Biochemist: Which surface does the minibinder cover? The target is a bacterial DNA-binding transcriptional regulator of the ArsR family.

Target sequence: MTPSLSAPTEVGGLHRCAEQGPEESRPAEARDRLLRAEEASRLADLFRLLGDPTRAQLLYALLESGELCVCDLASVVEVTDTAVSHALRLLRTAGIVTSRRSGRMIYYRLADAHVRMLLDLSREHLRHELPRHEHFTAYPVEGA

Starting binder: SSLPAFIIFLLIMYYLLRNGNLDKAEKVKDEYFSRVPDDPYSRKMYKKFKEMIESAKKEKEARS

Structural biologist: A largely helical surface, with hydrophobic target residues such as L46, F47, L118 and L121 bordered by polar ones. The binder meets it with helices 1 and 3. All structures here, and all verdicts on whether an edit helps or harms binding, are computed rather than measured.

Biochemist: What does L10V+R18H do to the starting design, our baseline?

Structural biologist: It is predicted to be strongly deleterious. In helix 1, L10 rests against the target's L118, L121 and S122, while R18 hydrogen-bonds to the target's G95 backbone. Both replacements are shorter and may fall short of those partners, but the variant cannot be placed reliably, and neither edit can be singled out.

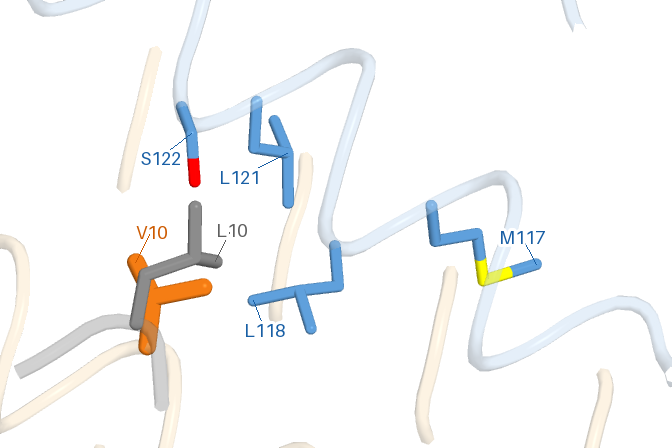
L10V near target M117, L118, L121 and S122, with the old side chain gray, the new one orange and target residues blue. In every panel, a dashed line is a polar contact in that particular model; a bond that most other predictions lack is treated as absent in the text.

Biochemist: And N19D+Y41H?

Structural biologist: That is expected to be a weaker binder. N19 has no regular partner, whereas Y41, in helix 3, hydrogen-bonds to target H125 and lies against H125 and H128. Losing tyrosine may matter, though the new binding geometry is uncertain.

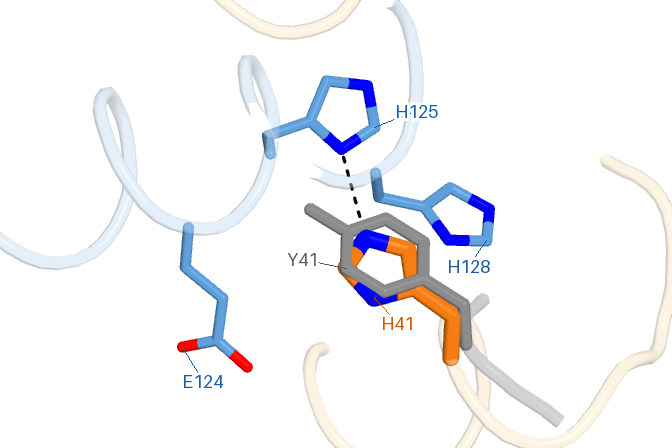
Y41H beside target E124, H125 and H128.

Biochemist: What about Y15L+M52H?

Structural biologist: The pair is predicted to be strongly beneficial and becomes the baseline. In helix 1, Y15 lies against the target's charged E39 and R42; leucine instead meets L43 and L46, plausibly a better hydrophobic match. H52, in helix 3, keeps methionine's contact with target M117. Binder L17 also gains M117, while L3 loosens from H125. The edits share the credit.

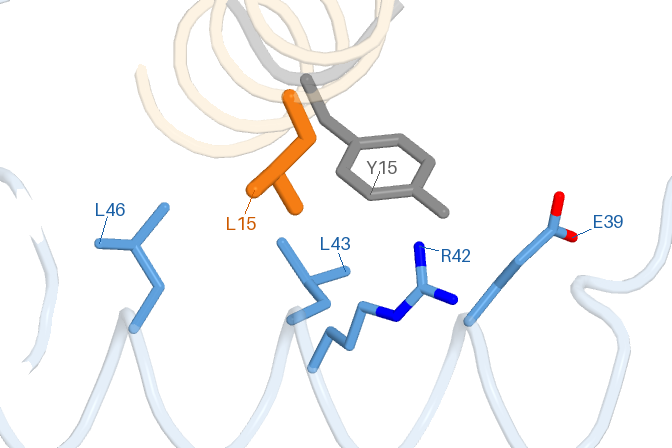
Y15L among target E39, R42, L43 and L46.

Biochemist: How does E31K+E59H fare?

Structural biologist: It is predicted to be deleterious. E31, in helix 2, only grazes target R33, and lysine has no lasting contact. Position 59, in helix 3, has none before or after. A positive charge near R33 could be unfavorable, but the contacts explain little.

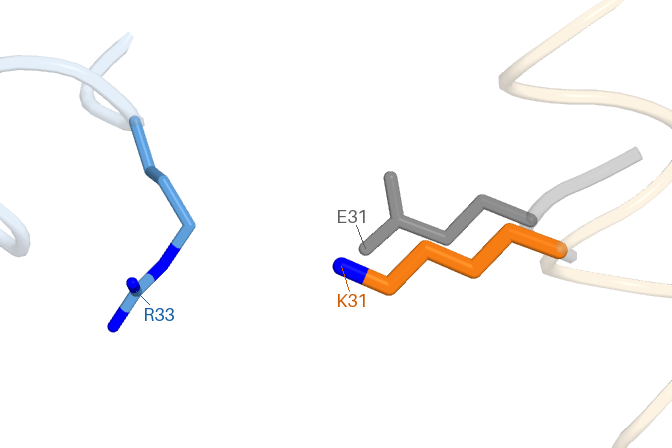
E31K near target R33.

Biochemist: What happens with R35H?

Structural biologist: We expect a weaker binder. R35, in helix 2, sits near the like-charged target R33, and histidine makes no persistent contact. Removing that repulsion might seem helpful, so the interface doesn't explain this result.

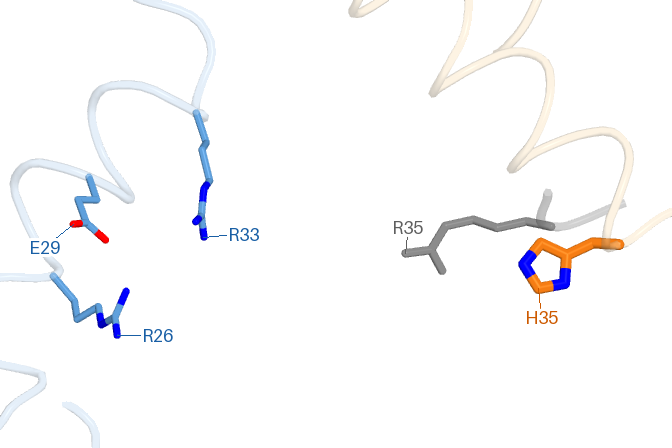
R35H with target R26, E29 and R33.

Biochemist: And the round with L10F+Y41K?

Structural biologist: The prediction is strongly deleterious, with no dependable arrangement of the complex. Phenylalanine may crowd L10's site by target L118, L121 and S122, and lysine lacks the ring Y41 lays against H125 and H128. Either could be responsible.

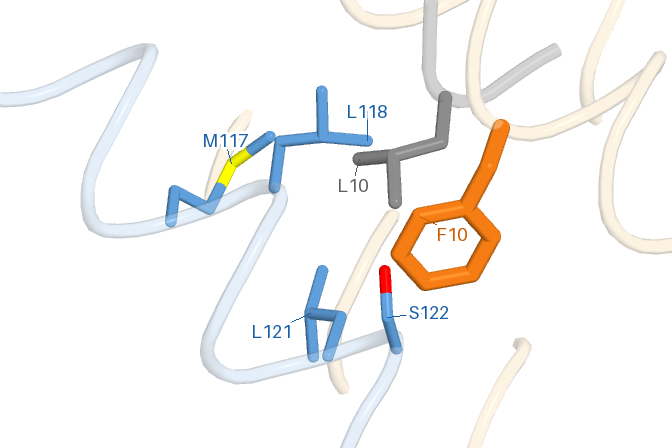
L10F facing target M117, L118, L121 and S122.

Biochemist: What comes of L10W+H52S?

Structural biologist: A much weaker binder is expected, again with uncertain placement. Tryptophan is far bulkier than L10, and serine may be too short to keep H52's contact with target M117. Their effects can't be separated.

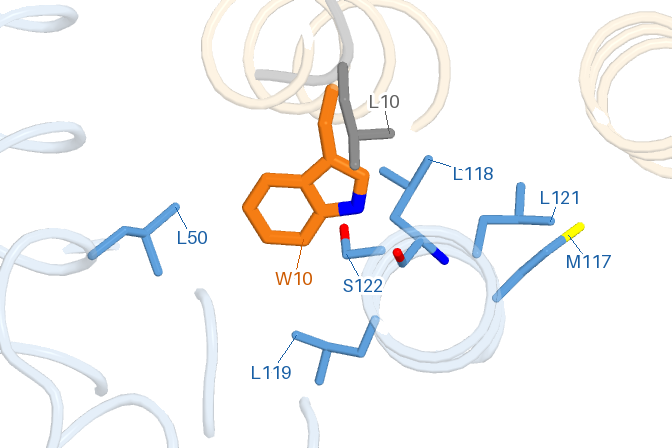
L10W with target L50, M117, L118, L119, L121 and S122.

Biochemist: How about Y14F?

Structural biologist: It is predicted to be beneficial and joins the baseline. Both rings sit in helix 1 against target L46, H114, V115 and L118, a mostly nonpolar site that probably has little use for a hydroxyl. Binder R18 also trades its hydrogen bond to the A94 backbone for one to G95, forms a salt bridge with D112 and leans on H114.

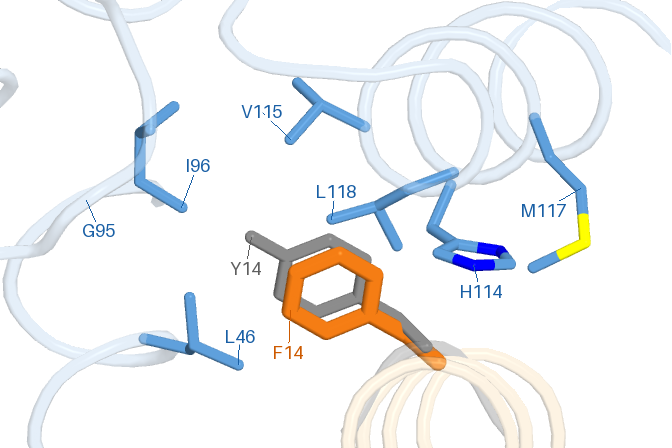
Y14F among target L46, G95, I96, H114, V115, M117 and L118.

Biochemist: And R18Y?

Structural biologist: That is predicted to be strongly deleterious, and the binder's position becomes unclear. Tyrosine cannot replace arginine's salt bridge to target D112 and may miss the G95 backbone, so the loss plausibly reflects those polar links.

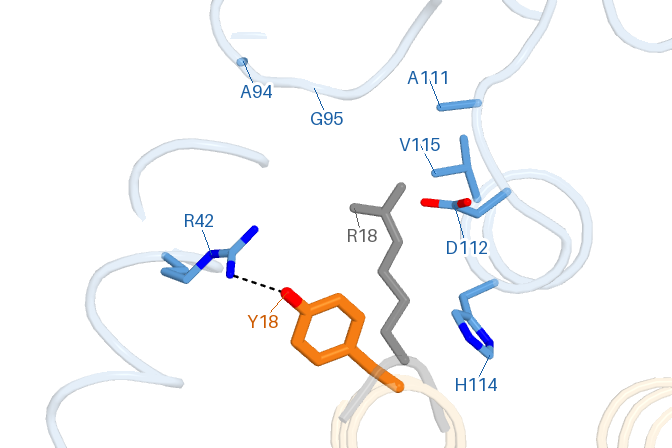
R18Y near target R42, A94, G95, A111, D112, H114 and V115.

Biochemist: What does L3T do?

Structural biologist: It is expected to give a stronger binder, and is carried forward. L3, at the start of helix 1, only brushes target H125 and L126. Threonine nestles against H125 and hydrogen-bonds to it, apparently suiting this polar edge. Binder I8 also gains target F47, while Y41 stops packing against H125 but keeps its hydrogen bond.

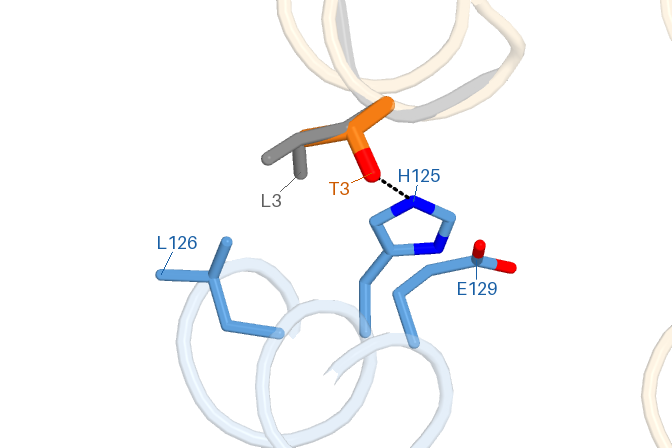
L3T near target H125, L126 and E129, with the old binder overlaid on the new pose.

Biochemist: What about Y41H alone?

Structural biologist: It is predicted to be deleterious. Histidine still touches target H128 but loses the hydrogen bond to H125, probably because it lacks the reach of tyrosine's hydroxyl.

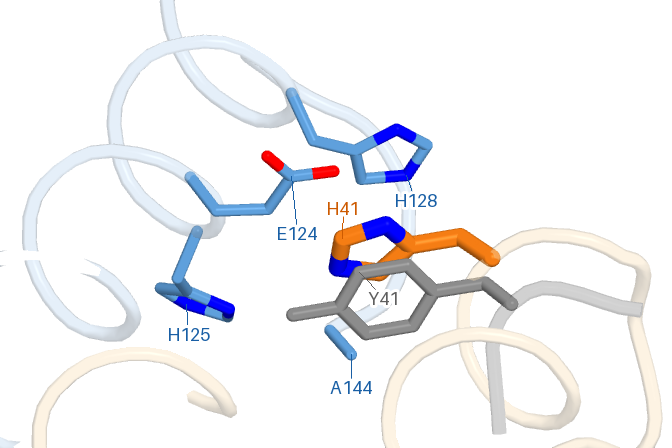
Y41H with target E124, H125, H128 and A144.

Biochemist: And L17M?

Structural biologist: The edit is predicted to be neutral, so leucine stays. Both hydrophobic side chains extend from helix 1 to target H114 and M117, and seem to serve equally well.

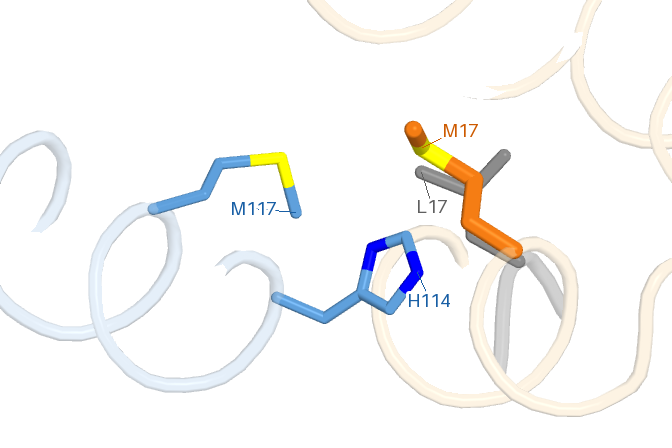
L17M beside target H114 and M117.

Biochemist: How does R18Y+A56I turn out?

Structural biologist: It is expected to be a much weaker binder. Y18 rests on target H114 without arginine's links to G95 and D112. In helix 3, A56 scarcely reaches H114, whereas isoleucine contacts both A113 and H114. The binder shifts and gains contacts, including a salt bridge from its K48 to D120, but its I8 leaves F47 and its L11 leaves L43 and L46. The added contacts apparently don't make up for the losses.

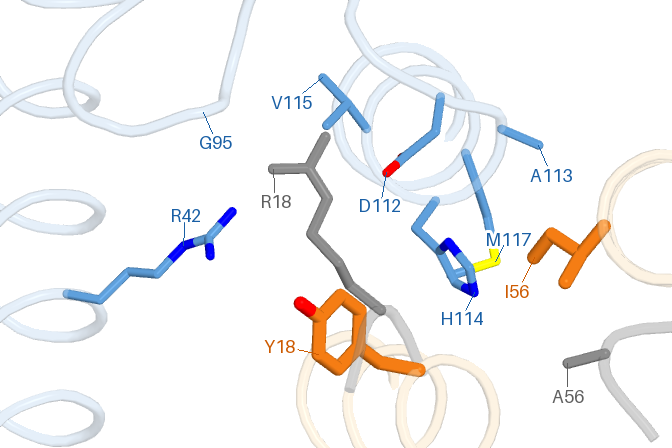
R18Y+A56I with target R42, G95, D112, A113, H114, V115 and M117.

Biochemist: What of R35L?

Structural biologist: It is predicted to be deleterious. Neither residue contacts the target consistently here, although binder I8 loses F47. With histidine also unfavorable, arginine may support the binder's own structure, but the contacts can't establish that.

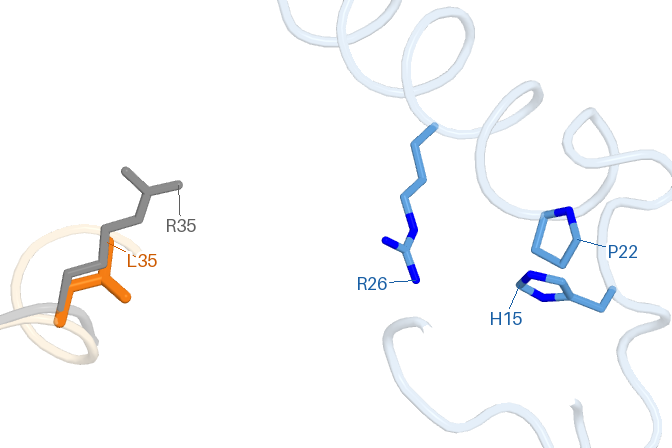
R35L with target H15, P22 and R26.

Biochemist: And L10A?

Structural biologist: The expectation is a weaker binder. Alanine loses target L121 and only skims L118 and S122, and binder I8 again loses F47. This suggests leucine's bulk is needed. Valine, phenylalanine and tryptophan also fit a preference for leucine's size and shape, though each came with another edit.

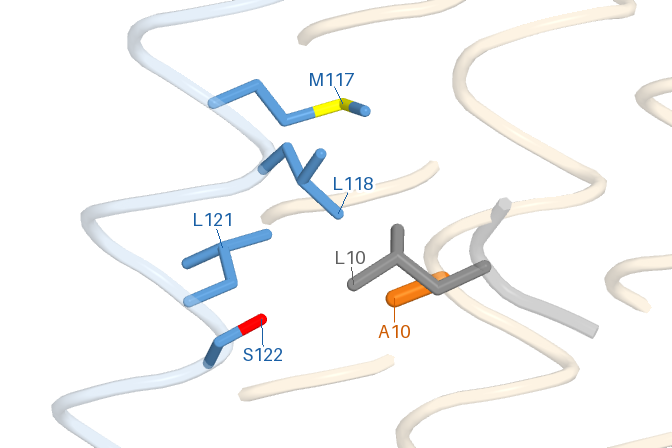
L10A facing target M117, L118, L121 and S122.

Biochemist: What is the result of K48F?

Structural biologist: It is predicted to be strongly deleterious. K48, in helix 3, lies along target L121 and forms a salt bridge with E124. Phenylalanine keeps L121 and adds M117, but forfeits the charge pair. Binder Y41 gains packing against E124 and H125, while H52 loses M117 and L11 loses L43. Lysine probably suits this boundary by offering both a hydrocarbon stem and a charged tip.

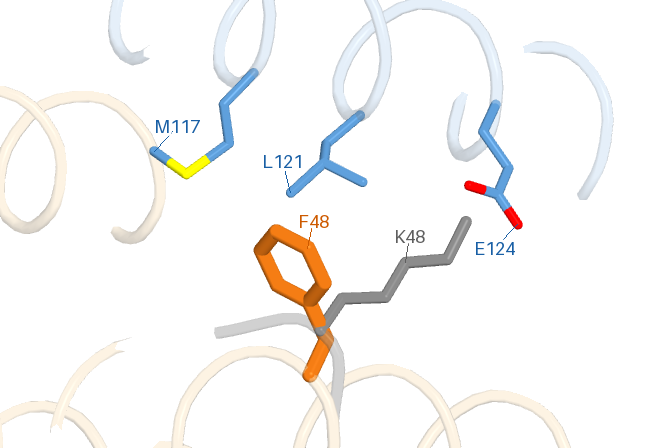
K48F beside target M117, L121 and E124.

Biochemist: And I7F+I12R?

Structural biologist: This pair in helix 1 is expected to give a stronger binder and becomes the baseline. F7 keeps isoleucine's contact with target F47 and extends to S122 and L126. R12 retains target L35 and adds packing and a salt bridge with E39. Binder L11 loses L43 and L46, but broader coverage and charge pairing plausibly outweigh that. Neither edit is tested alone.

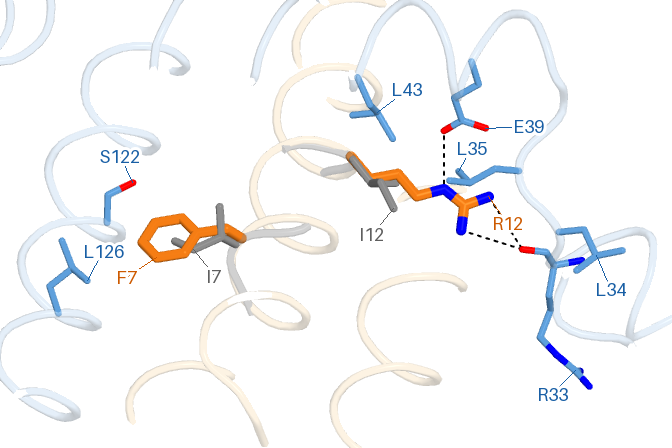
I7F+I12R with target R33, L34, L35, E39, L43, S122 and L126.

Biochemist: Which design is best overall?

Structural biologist: The one carrying L3T+I7F+I12R+Y14F+Y15L+M52H. It is expected to be a much stronger binder than the start, and its interface is modelled with confidence.

Final binder: SSTPAFFIFLLRMFLLLRNGNLDKAEKVKDEYFSRVPDDPYSRKMYKKFKEHIESAKKEKEARS

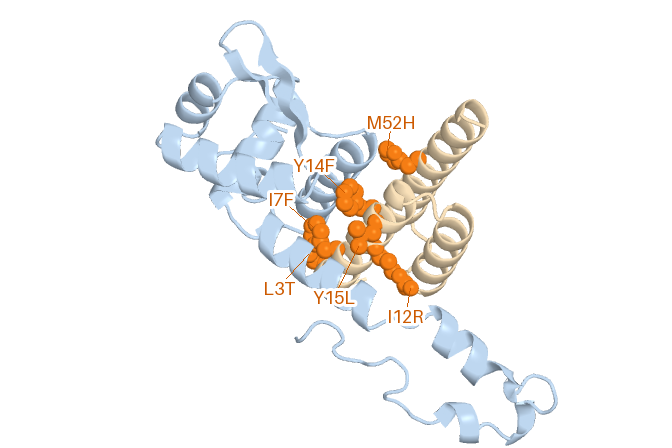
The final complex, with the target pale blue, the binder pale orange and side chains that differ from the start as orange spheres.

Biochemist: So what does this target want from a binder?

Structural biologist: The predictions favor a hydrophobic face on helix 1: leucine at binder position 10 against target L118 and L121, phenylalanine at 14 by L46 and V115, and leucine or methionine at 17. F7 and L15 extend that face, though each is supported only as part of a pair. Binder F6, L11, M45 and F49 contribute packing but are untested.

Around this core, they favor polar side chains with matching partners: binder T3 and Y41 hydrogen-bonding to target H125, R18 reaching G95 and D112, K48 pairing with E124 and, more tentatively, R12 with E39. They disfavor shrinking L10, probably enlarging it too, shortening Y41, and swapping R18 or K48 for aromatic rings. They also favor keeping R35, for reasons the interface leaves open.